Q: The target is a bacterial SnoaL-like domain-containing protein, with this sequence: MSVVDIEAFNADWLKAWSDKDTERLVSFYSEDTVYMDPQTAGGLKGRGALRTYLQGLFGATPEMVYVPEAVWVIEGGFCGRWICTVGPDGAGGKLRGFDLVLLKDGEITHNEVYVHQLPA

The starting minibinder is: SIDVDDVIRSVFLRFYREGGRLAAVVSVEVELDGEVHYVIFRIRFGPGEVDEDDEAARDAIAMREARRRVREFVDEYERQQ

Co-folded model of the target and the binder:
Amino acid sequence: MSVVDIEAFNADWLKAWSDKDTERLVSFYSEDTVYMDPQTAGGLKGRGALRTYLQGLFGATPEMVYVPEAVWVIEGGFCGRWICTVGPDGAGGKLRGFDLVLLKDGEITHNEVYVHQLPA
Amino acid sequence: SIDVDDVIRSVFLRFYREGGRLAAVVSVEVELDGEVHYVIFRIRFGPGEVDEDDEAARDAIAMREARRRVREFVDEYERQQ
Repeated sequence: MSVVDIEAFNADWLKAWSDKDTERLVSFYSEDTVYMDPQTAGGLKGRGALRTYLQGLFGATPEMVYVPEAVWVIEGGFCGRWICTVGPDGAGGKLRGFDLVLLKDGEITHNEVYVHQLPA
Repeated sequence: SIDVDDVIRSVFLRFYREGGRLAAVVSVEVELDGEVHYVIFRIRFGPGEVDEDDEAARDAIAMREARRRVREFVDEYERQQ
């Protein structure tokens, strides 16, 4: 995939996170995907586990808006850095996140997420 | 019956402001029968409910609620076995 294709993929994918659109977000991932974030340190295996996790997560979290910041193309996928604004009116602060994303046939087969809180 | 502290593997807490009041997202990683489950919920603190500058007090409330929610989860899990 070209850098432009990866940038478009990353933007569409982060939009699904921002919209809390569980079915659209899950559709980016392969059936046998592996997903890890700070809340799922043991990792999730498979699209079904990811869907169940996202349903719970999106039901419990405040508004979160993810904006792409940078993308690095790697063999087999990309790394992306984003800024997330938490809660309305900026009251929840900002997070910076970094994702490793491995792709096969246009689907995410492996996704690792790292997050830290940004100063106000 | 199962002691919830024996099945809690980790607790993730993220505090933030919602409408000028303290809130938290809590995610609890629970292992039952070799399988991992996630219990995720939001706490909205009322006025005077906690000293918002006292991290230990806010953590204690969040952890108490986490154990309560995991107890409910485990009880339901056991009913389905």

A: All structures and binding effects discussed here are computed predictions, not experimental measurements.

Q: What does Arg17 to Pro do, in the binder's first strand?

A: Predicted binding is improved, and this mutant becomes the best design so far. Arg17 only grazes the target's Ala91 and Gly92, whereas proline rests against Gly92. A compact ring may fit better than a long, charged side chain against the exposed backbone of a glycine.

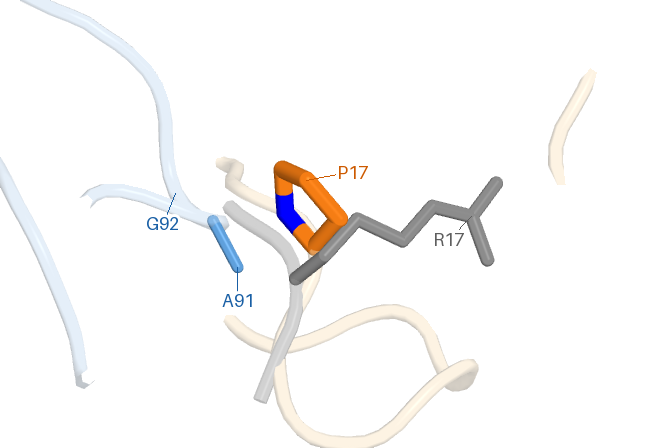
Arg17 to Pro beside target Ala91 and Gly92, with the old side chain gray, the new one orange and target residues blue. These views use one predicted model apiece and draw its polar contacts as dashes; the discussion ignores those that don't recur across predictions.

Q: And Phe12 to Thr, on the same strand?

A: It comes out far behind in the prediction. Phe12 lies against Pro38 and Gln39 in a target loop, and with threonine the binder cannot be placed reliably. The small polar side chain probably cannot replace the ring's broad surface.

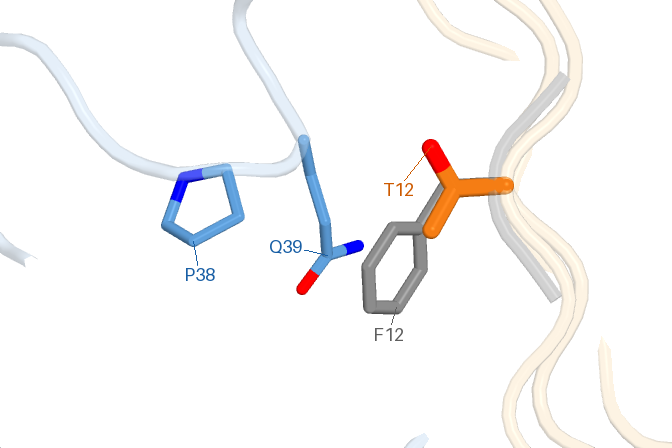
Phe12 to Thr, overlaid on the earlier pose, near target Pro38 and Gln39.

Q: What about Phe15 to Tyr together with Ser27 to Thr?

A: Predicted binding is greatly improved, and both substitutions are carried forward. On the first strand, Phe15 has no consistent target contact, and tyrosine just brushes the target's Gln117. On the second, Ser27 touches and hydrogen-bonds to the target's Gln39, while threonine keeps the contact without the bond. Binder Arg42 also stops packing against target Ala60. These contacts do not explain the gain. Threonine's preference for strands may help, but this mutant alone cannot separate the two substitutions.

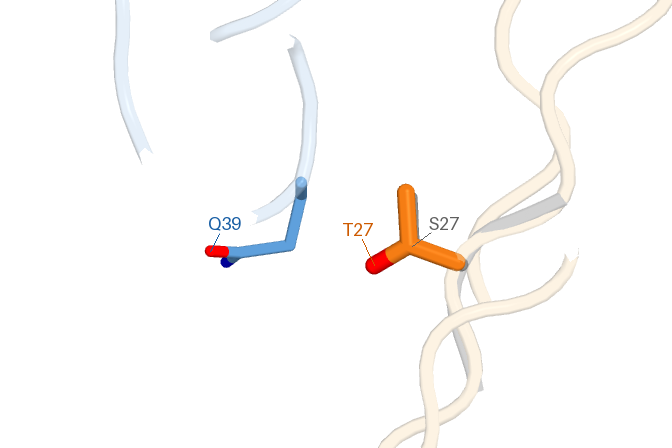
Ser27 to Thr next to target Gln39.

Q: How do Phe41 to Leu and Arg42 to Ser fare, in the third strand?

A: The pair falls far behind the best design so far. Position 41 hardly reaches the target's Ala60 with either residue. Arg42, however, hydrogen-bonds to the backbone of target Ala60 and Thr61 and leans on Pro62, while serine merely sits against Ala60. Elsewhere, binder Val25 gains contact with target Ala60, and binder Tyr16 loses target Gly92. The missing hydrogen bonds are a likely cause, though Leu41 may contribute.

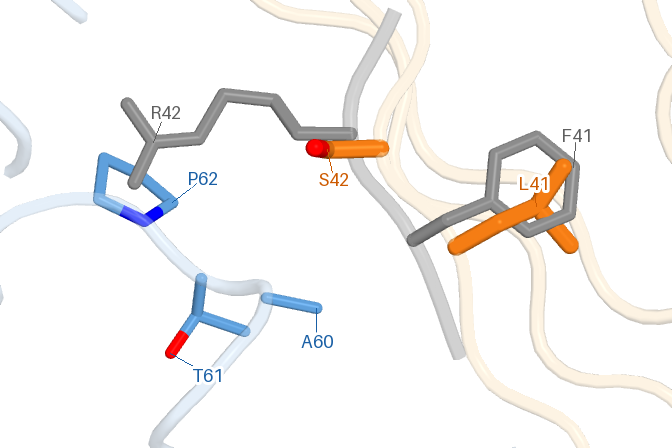
Arg42 to Ser and Phe41 to Leu, with target Ala60, Thr61 and Pro62.

Q: What happens with Phe12 to Asn?

A: Predicted binding is sharply reduced, and no dependable bound arrangement emerges. Like threonine, asparagine is smaller and more polar than phenylalanine, which suggests that the target's Pro38 and Gln39 are better covered by a nonpolar face.

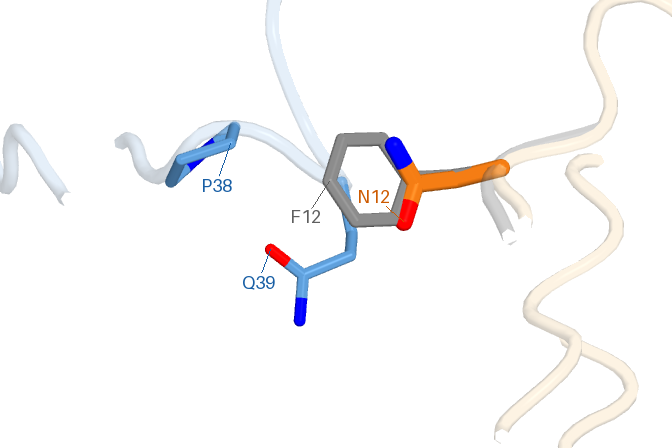
Phe12 to Asn, superimposed on the earlier pose, by target Pro38 and Gln39.

Q: And Thr27 to Lys combined with Ile40 to Val?

A: This mutant comes out far behind, with its position on the target uncertain. Thr27 normally meets the target's Gln39, and Ile40, on the third strand, nestles against Tyr53, Gly56, Leu57 and Ala60 on a helical stretch of the target. Valine may underfill that patch, or the long, charged lysine may fit poorly beside Gln39, or both.

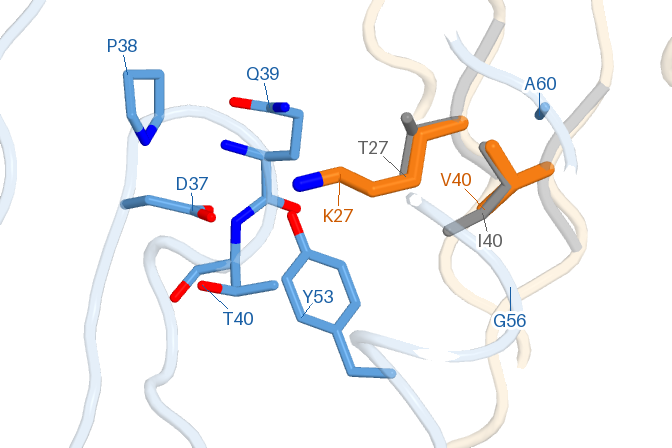
Ile40 to Val and Thr27 to Lys on the earlier pose, with target residues including Gln39, Tyr53, Gly56 and Ala60.

Q: What does Tyr38 to Phe do, in the third strand?

A: Predicted binding is essentially unchanged, so Tyr38 stays. Either ring lies against the target's Thr40, Leu44 and Tyr53, which implies that the hydroxyl adds little.

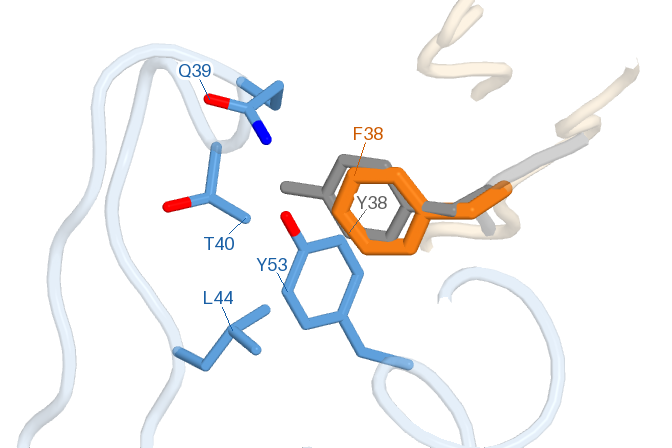
Tyr38 to Phe among target Gln39, Thr40, Leu44 and Tyr53.

Q: What about Tyr15 to Phe, restoring the starting residue?

A: It comes out about level, and Tyr15 is retained. Both residues only skim the target's Gln117, although binder Tyr16 loses its contact with target Gly92 in the mutant. Since this reversal costs so little, Ser27 to Thr probably accounts for the earlier large gain.

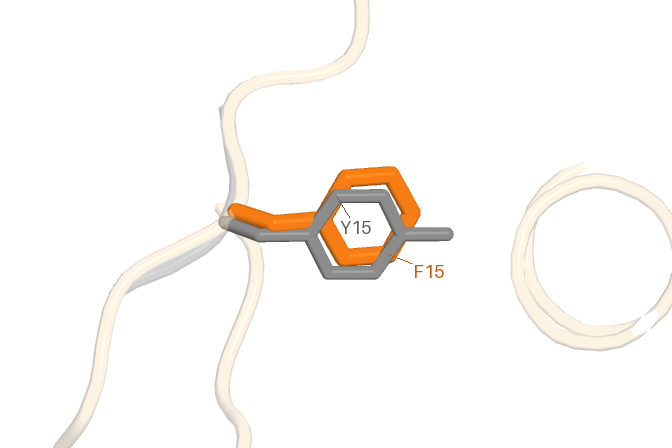
Tyr15 to Phe, with no target residue near enough to be drawn.

Q: How does Val25 to Ala fare, in the second strand?

A: Predicted binding is greatly reduced. Alanine still touches the target's Thr61, but the surrounding contacts shift. Binder Tyr16 loses target Val86 and Gly92, and binder Ile40 loses target Ala60. In exchange, binder Pro17 reaches target Ala91, and binder Glu29 and Arg42 hydrogen-bond to the target backbone at Gly42 and Gly59, respectively. Valine's branched bulk may support nearby packing that those new contacts cannot replace.

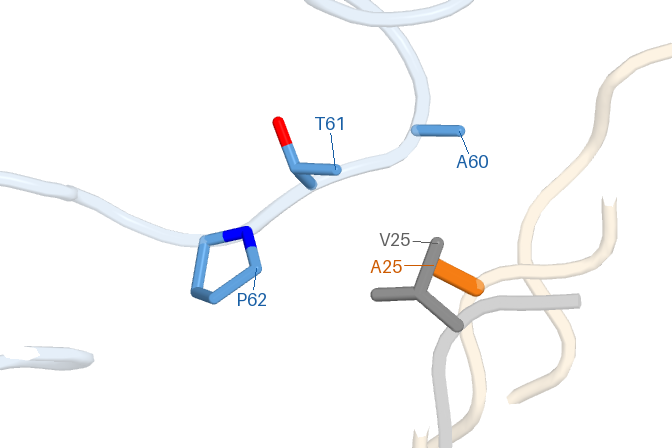
Val25 to Ala beside target Ala60, Thr61 and Pro62.

Q: And Tyr38 to Gln?

A: The prediction puts it far behind. Glutamine keeps the target's Tyr53 but gives up Thr40 and Leu44, even as binder Glu29 picks up contact with Thr40. Given that phenylalanine is tolerated here, the broad aromatic ring appears to be what matters.

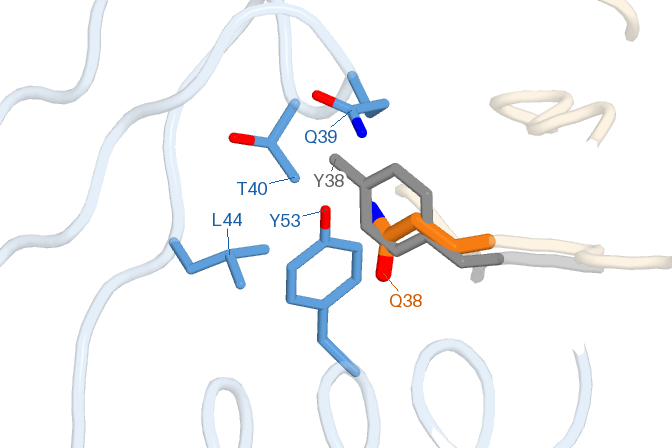
Tyr38 to Gln with target Gln39, Thr40, Leu44 and Tyr53.

Q: What comes of Phe41 to Ala plus Arg42 to Glu?

A: Predicted binding is much reduced, and the mutant has no trustworthy placement. Glutamate cannot donate the hydrogen bonds that arginine offers the backbone of target Ala60 and Thr61. Phe41 scarcely meets the target, but removing its ring could disturb the binder's own fold, so the blame cannot be assigned to either alone.

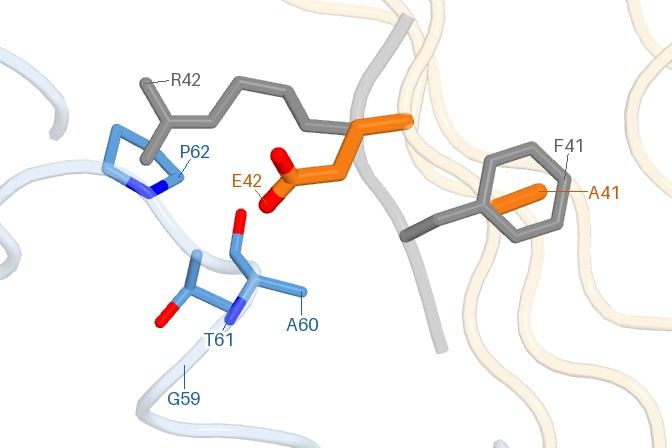
Arg42 to Glu and Phe41 to Ala, overlaid on the earlier pose, near target Gly59, Ala60, Thr61 and Pro62.

Q: What about Glu29 to Tyr, on the second strand?

A: It comes out far behind the best design so far. Glu29 makes only glancing contact with the target's Gln39 and Thr40, and the mutant's binding geometry is uncertain, so the contacts offer no clear explanation. A bulky ring might crowd that loop.

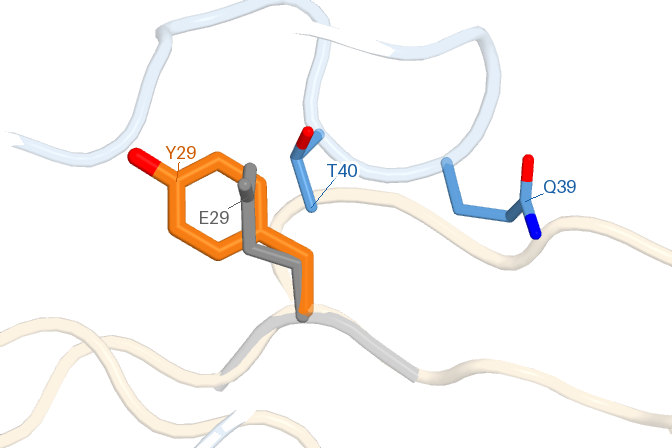
Glu29 to Tyr, placed on the earlier pose, beside target Gln39 and Thr40.

Q: And Phe12 to Trp with Pro17 to Asn?

A: Predicted binding is strongly reduced, with no reliable pose to inspect. Tryptophan may be too large for the spot Phe12 occupies on target Pro38 and Gln39, or asparagine may forfeit proline's fit against target Gly92. Neither substitution is seen on its own.

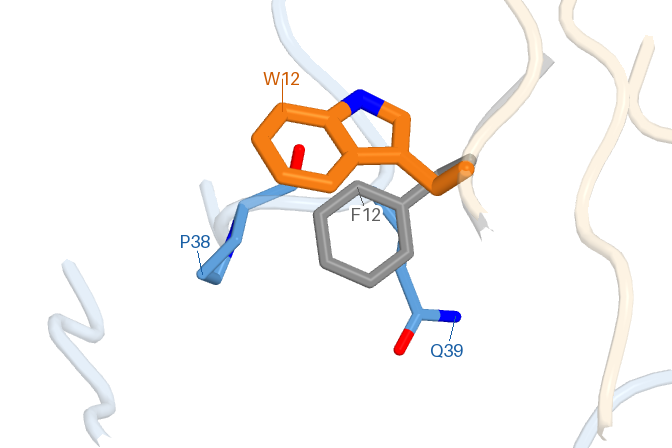
Phe12 to Trp near target Pro38 and Gln39.

Q: What does Arg14 to Phe do, in the first strand?

A: It comes out ahead in the prediction and becomes the best design so far. Arg14 rests on the target's Leu95, while phenylalanine reaches Val86 and Gln117 as well. Valine and leucine form a hydrophobic patch that plausibly suits an aromatic ring better than a charged group. Binder Tyr16 loses its contact with target Gly92, evidently an affordable loss.

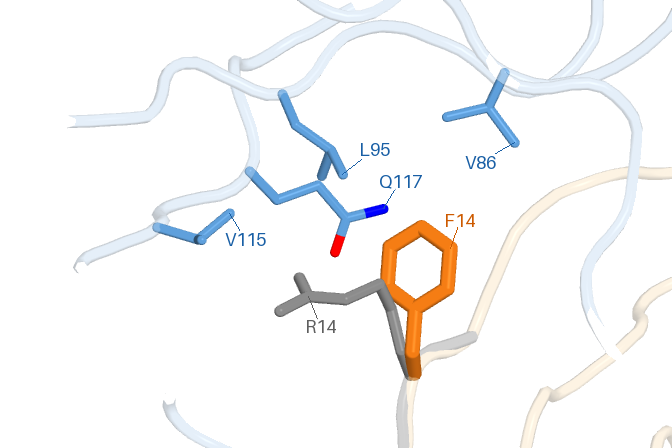
Arg14 to Phe among target Val86, Leu95, Val115 and Gln117.

Q: With Phe14 in place, how does Phe12 to Thr fare?

A: Predicted binding is reduced, though less severely than before. This time the mutant can be placed, and threonine keeps the target's Gln39 while losing Pro38. The extra packing from Phe14 may cushion the loss, but Phe12 remains preferable.

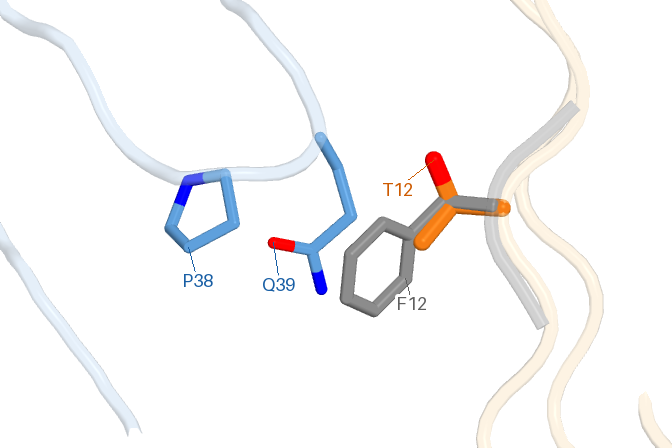
Phe12 to Thr beside target Pro38 and Gln39.

Q: What about Tyr16 to Phe together with Glu29 to Arg?

A: The pair comes out behind. Either ring at position 16, on the first strand, contacts the target's Pro62 and Val86, and Arg29 only skirts the target loop at Ala41, Gly42 and Gly43. Binder Phe14 loses target Gln117, while binder Val25 gains target Ala60 and binder Thr27 hydrogen-bonds to target Gln39. These mixed shifts do not reveal whether the lost hydroxyl or the reversed charge is responsible.

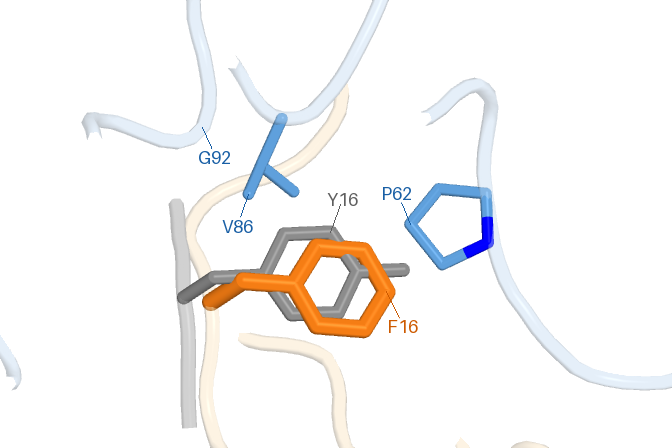
Tyr16 to Phe with target Pro62, Val86 and Gly92.

Q: And Arg42 to Val?

A: Predicted binding is greatly reduced. Valine barely reaches the target's Ala60, losing both the hydrogen bonds to the Ala60 and Thr61 backbone and the contact with Pro62. With binder Phe41 untouched, this isolates position 42 and suggests that arginine's reach and hydrogen-bond donors matter, consistent with the serine and glutamate mutants.

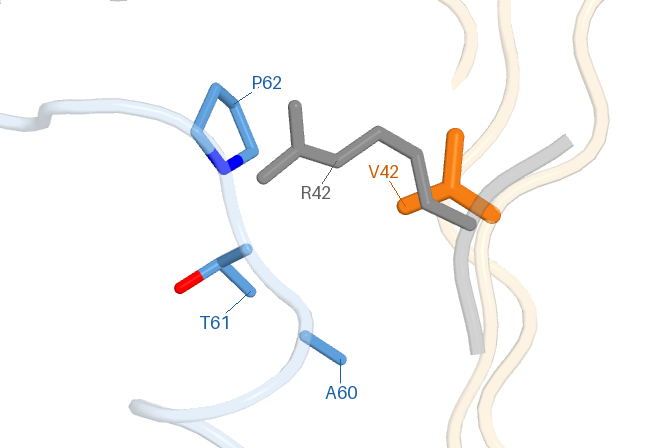
Arg42 to Val next to target Ala60, Thr61 and Pro62.

Q: What happens with Phe14 to Tyr and Pro17 to Tyr?

A: This mutant comes out behind the best design so far. Tyr14 covers the same target residues as phenylalanine, namely Val86, Leu95 and Gln117. Tyr17 trades proline's packing against target Gly92 for a hydrogen bond between the two backbones. A hydroxyl near the hydrophobic patch or the loss of proline's rigidity could be costly, but the contacts do not settle which.

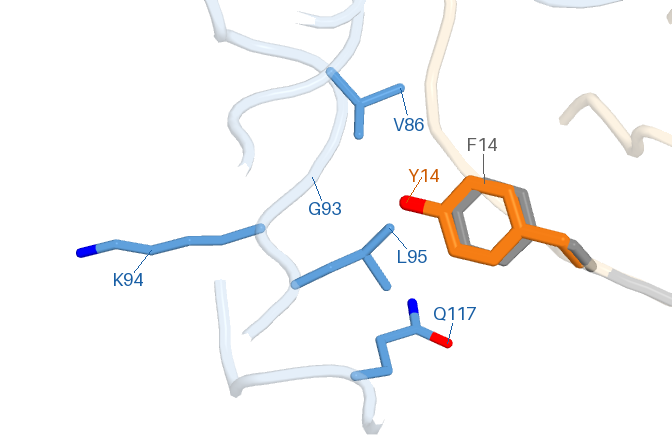
Phe14 to Tyr among target Val86, Gly93, Lys94, Leu95 and Gln117.

Q: Which design is best overall?

A: The one carrying Arg14 to Phe, Phe15 to Tyr, Arg17 to Pro and Ser27 to Thr. It comes out far ahead of the starting design, and its interface is predicted with confidence.

Its sequence is: SIDVDDVIRSVFLFYYPEGGRLAAVVTVEVELDGEVHYVIFRIRFGPGEVDEDDEAARDAIAMREARRRVREFVDEYERQQ

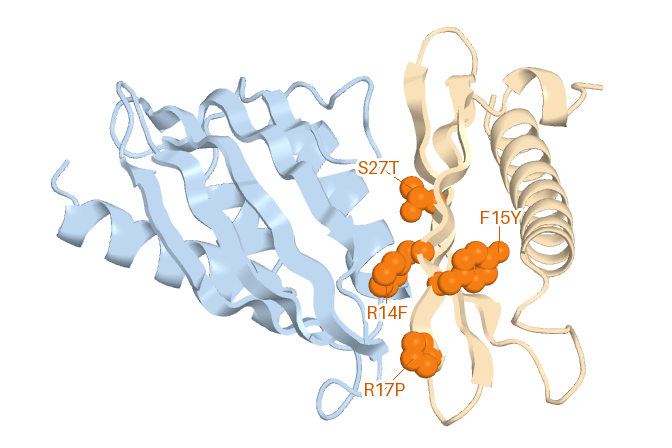
The whole final complex, with the target pale blue, the binder pale orange and side chains that differ from the start as orange spheres.

Q: So what does this target want from a binder?

A: The predictions favor a largely nonpolar face spread across three strands. On the first, they favor Phe12 against the target's Pro38 and Gln39, Phe14 over its Val86, Leu95 and Gln117, and Pro17 at its Gly92. Binder Tyr16 spans target Pro62 and Val86. Position 15 accepts tyrosine or phenylalanine, and its hydrogen bond with target Gln117 in the final model involves backbone.

On the second strand, they favor the branched Val25 against target Thr61 and Thr27 against target Gln39. On the third, they favor tyrosine or phenylalanine at 38 for target Thr40, Leu44 and Tyr53, and Arg42 for hydrogen bonds to the backbone of target Ala60 and Thr61. Ile40 covers the target's helical patch, though its contribution is never isolated.

The substitutions to avoid, as far as predicted binding goes, are small polar residues at 12, alanine at 25, glutamine at 38 and shorter replacements for Arg42. Tyrosine at 29 is also strongly disfavored, a reminder that a residue with little target contact is not necessarily free to change.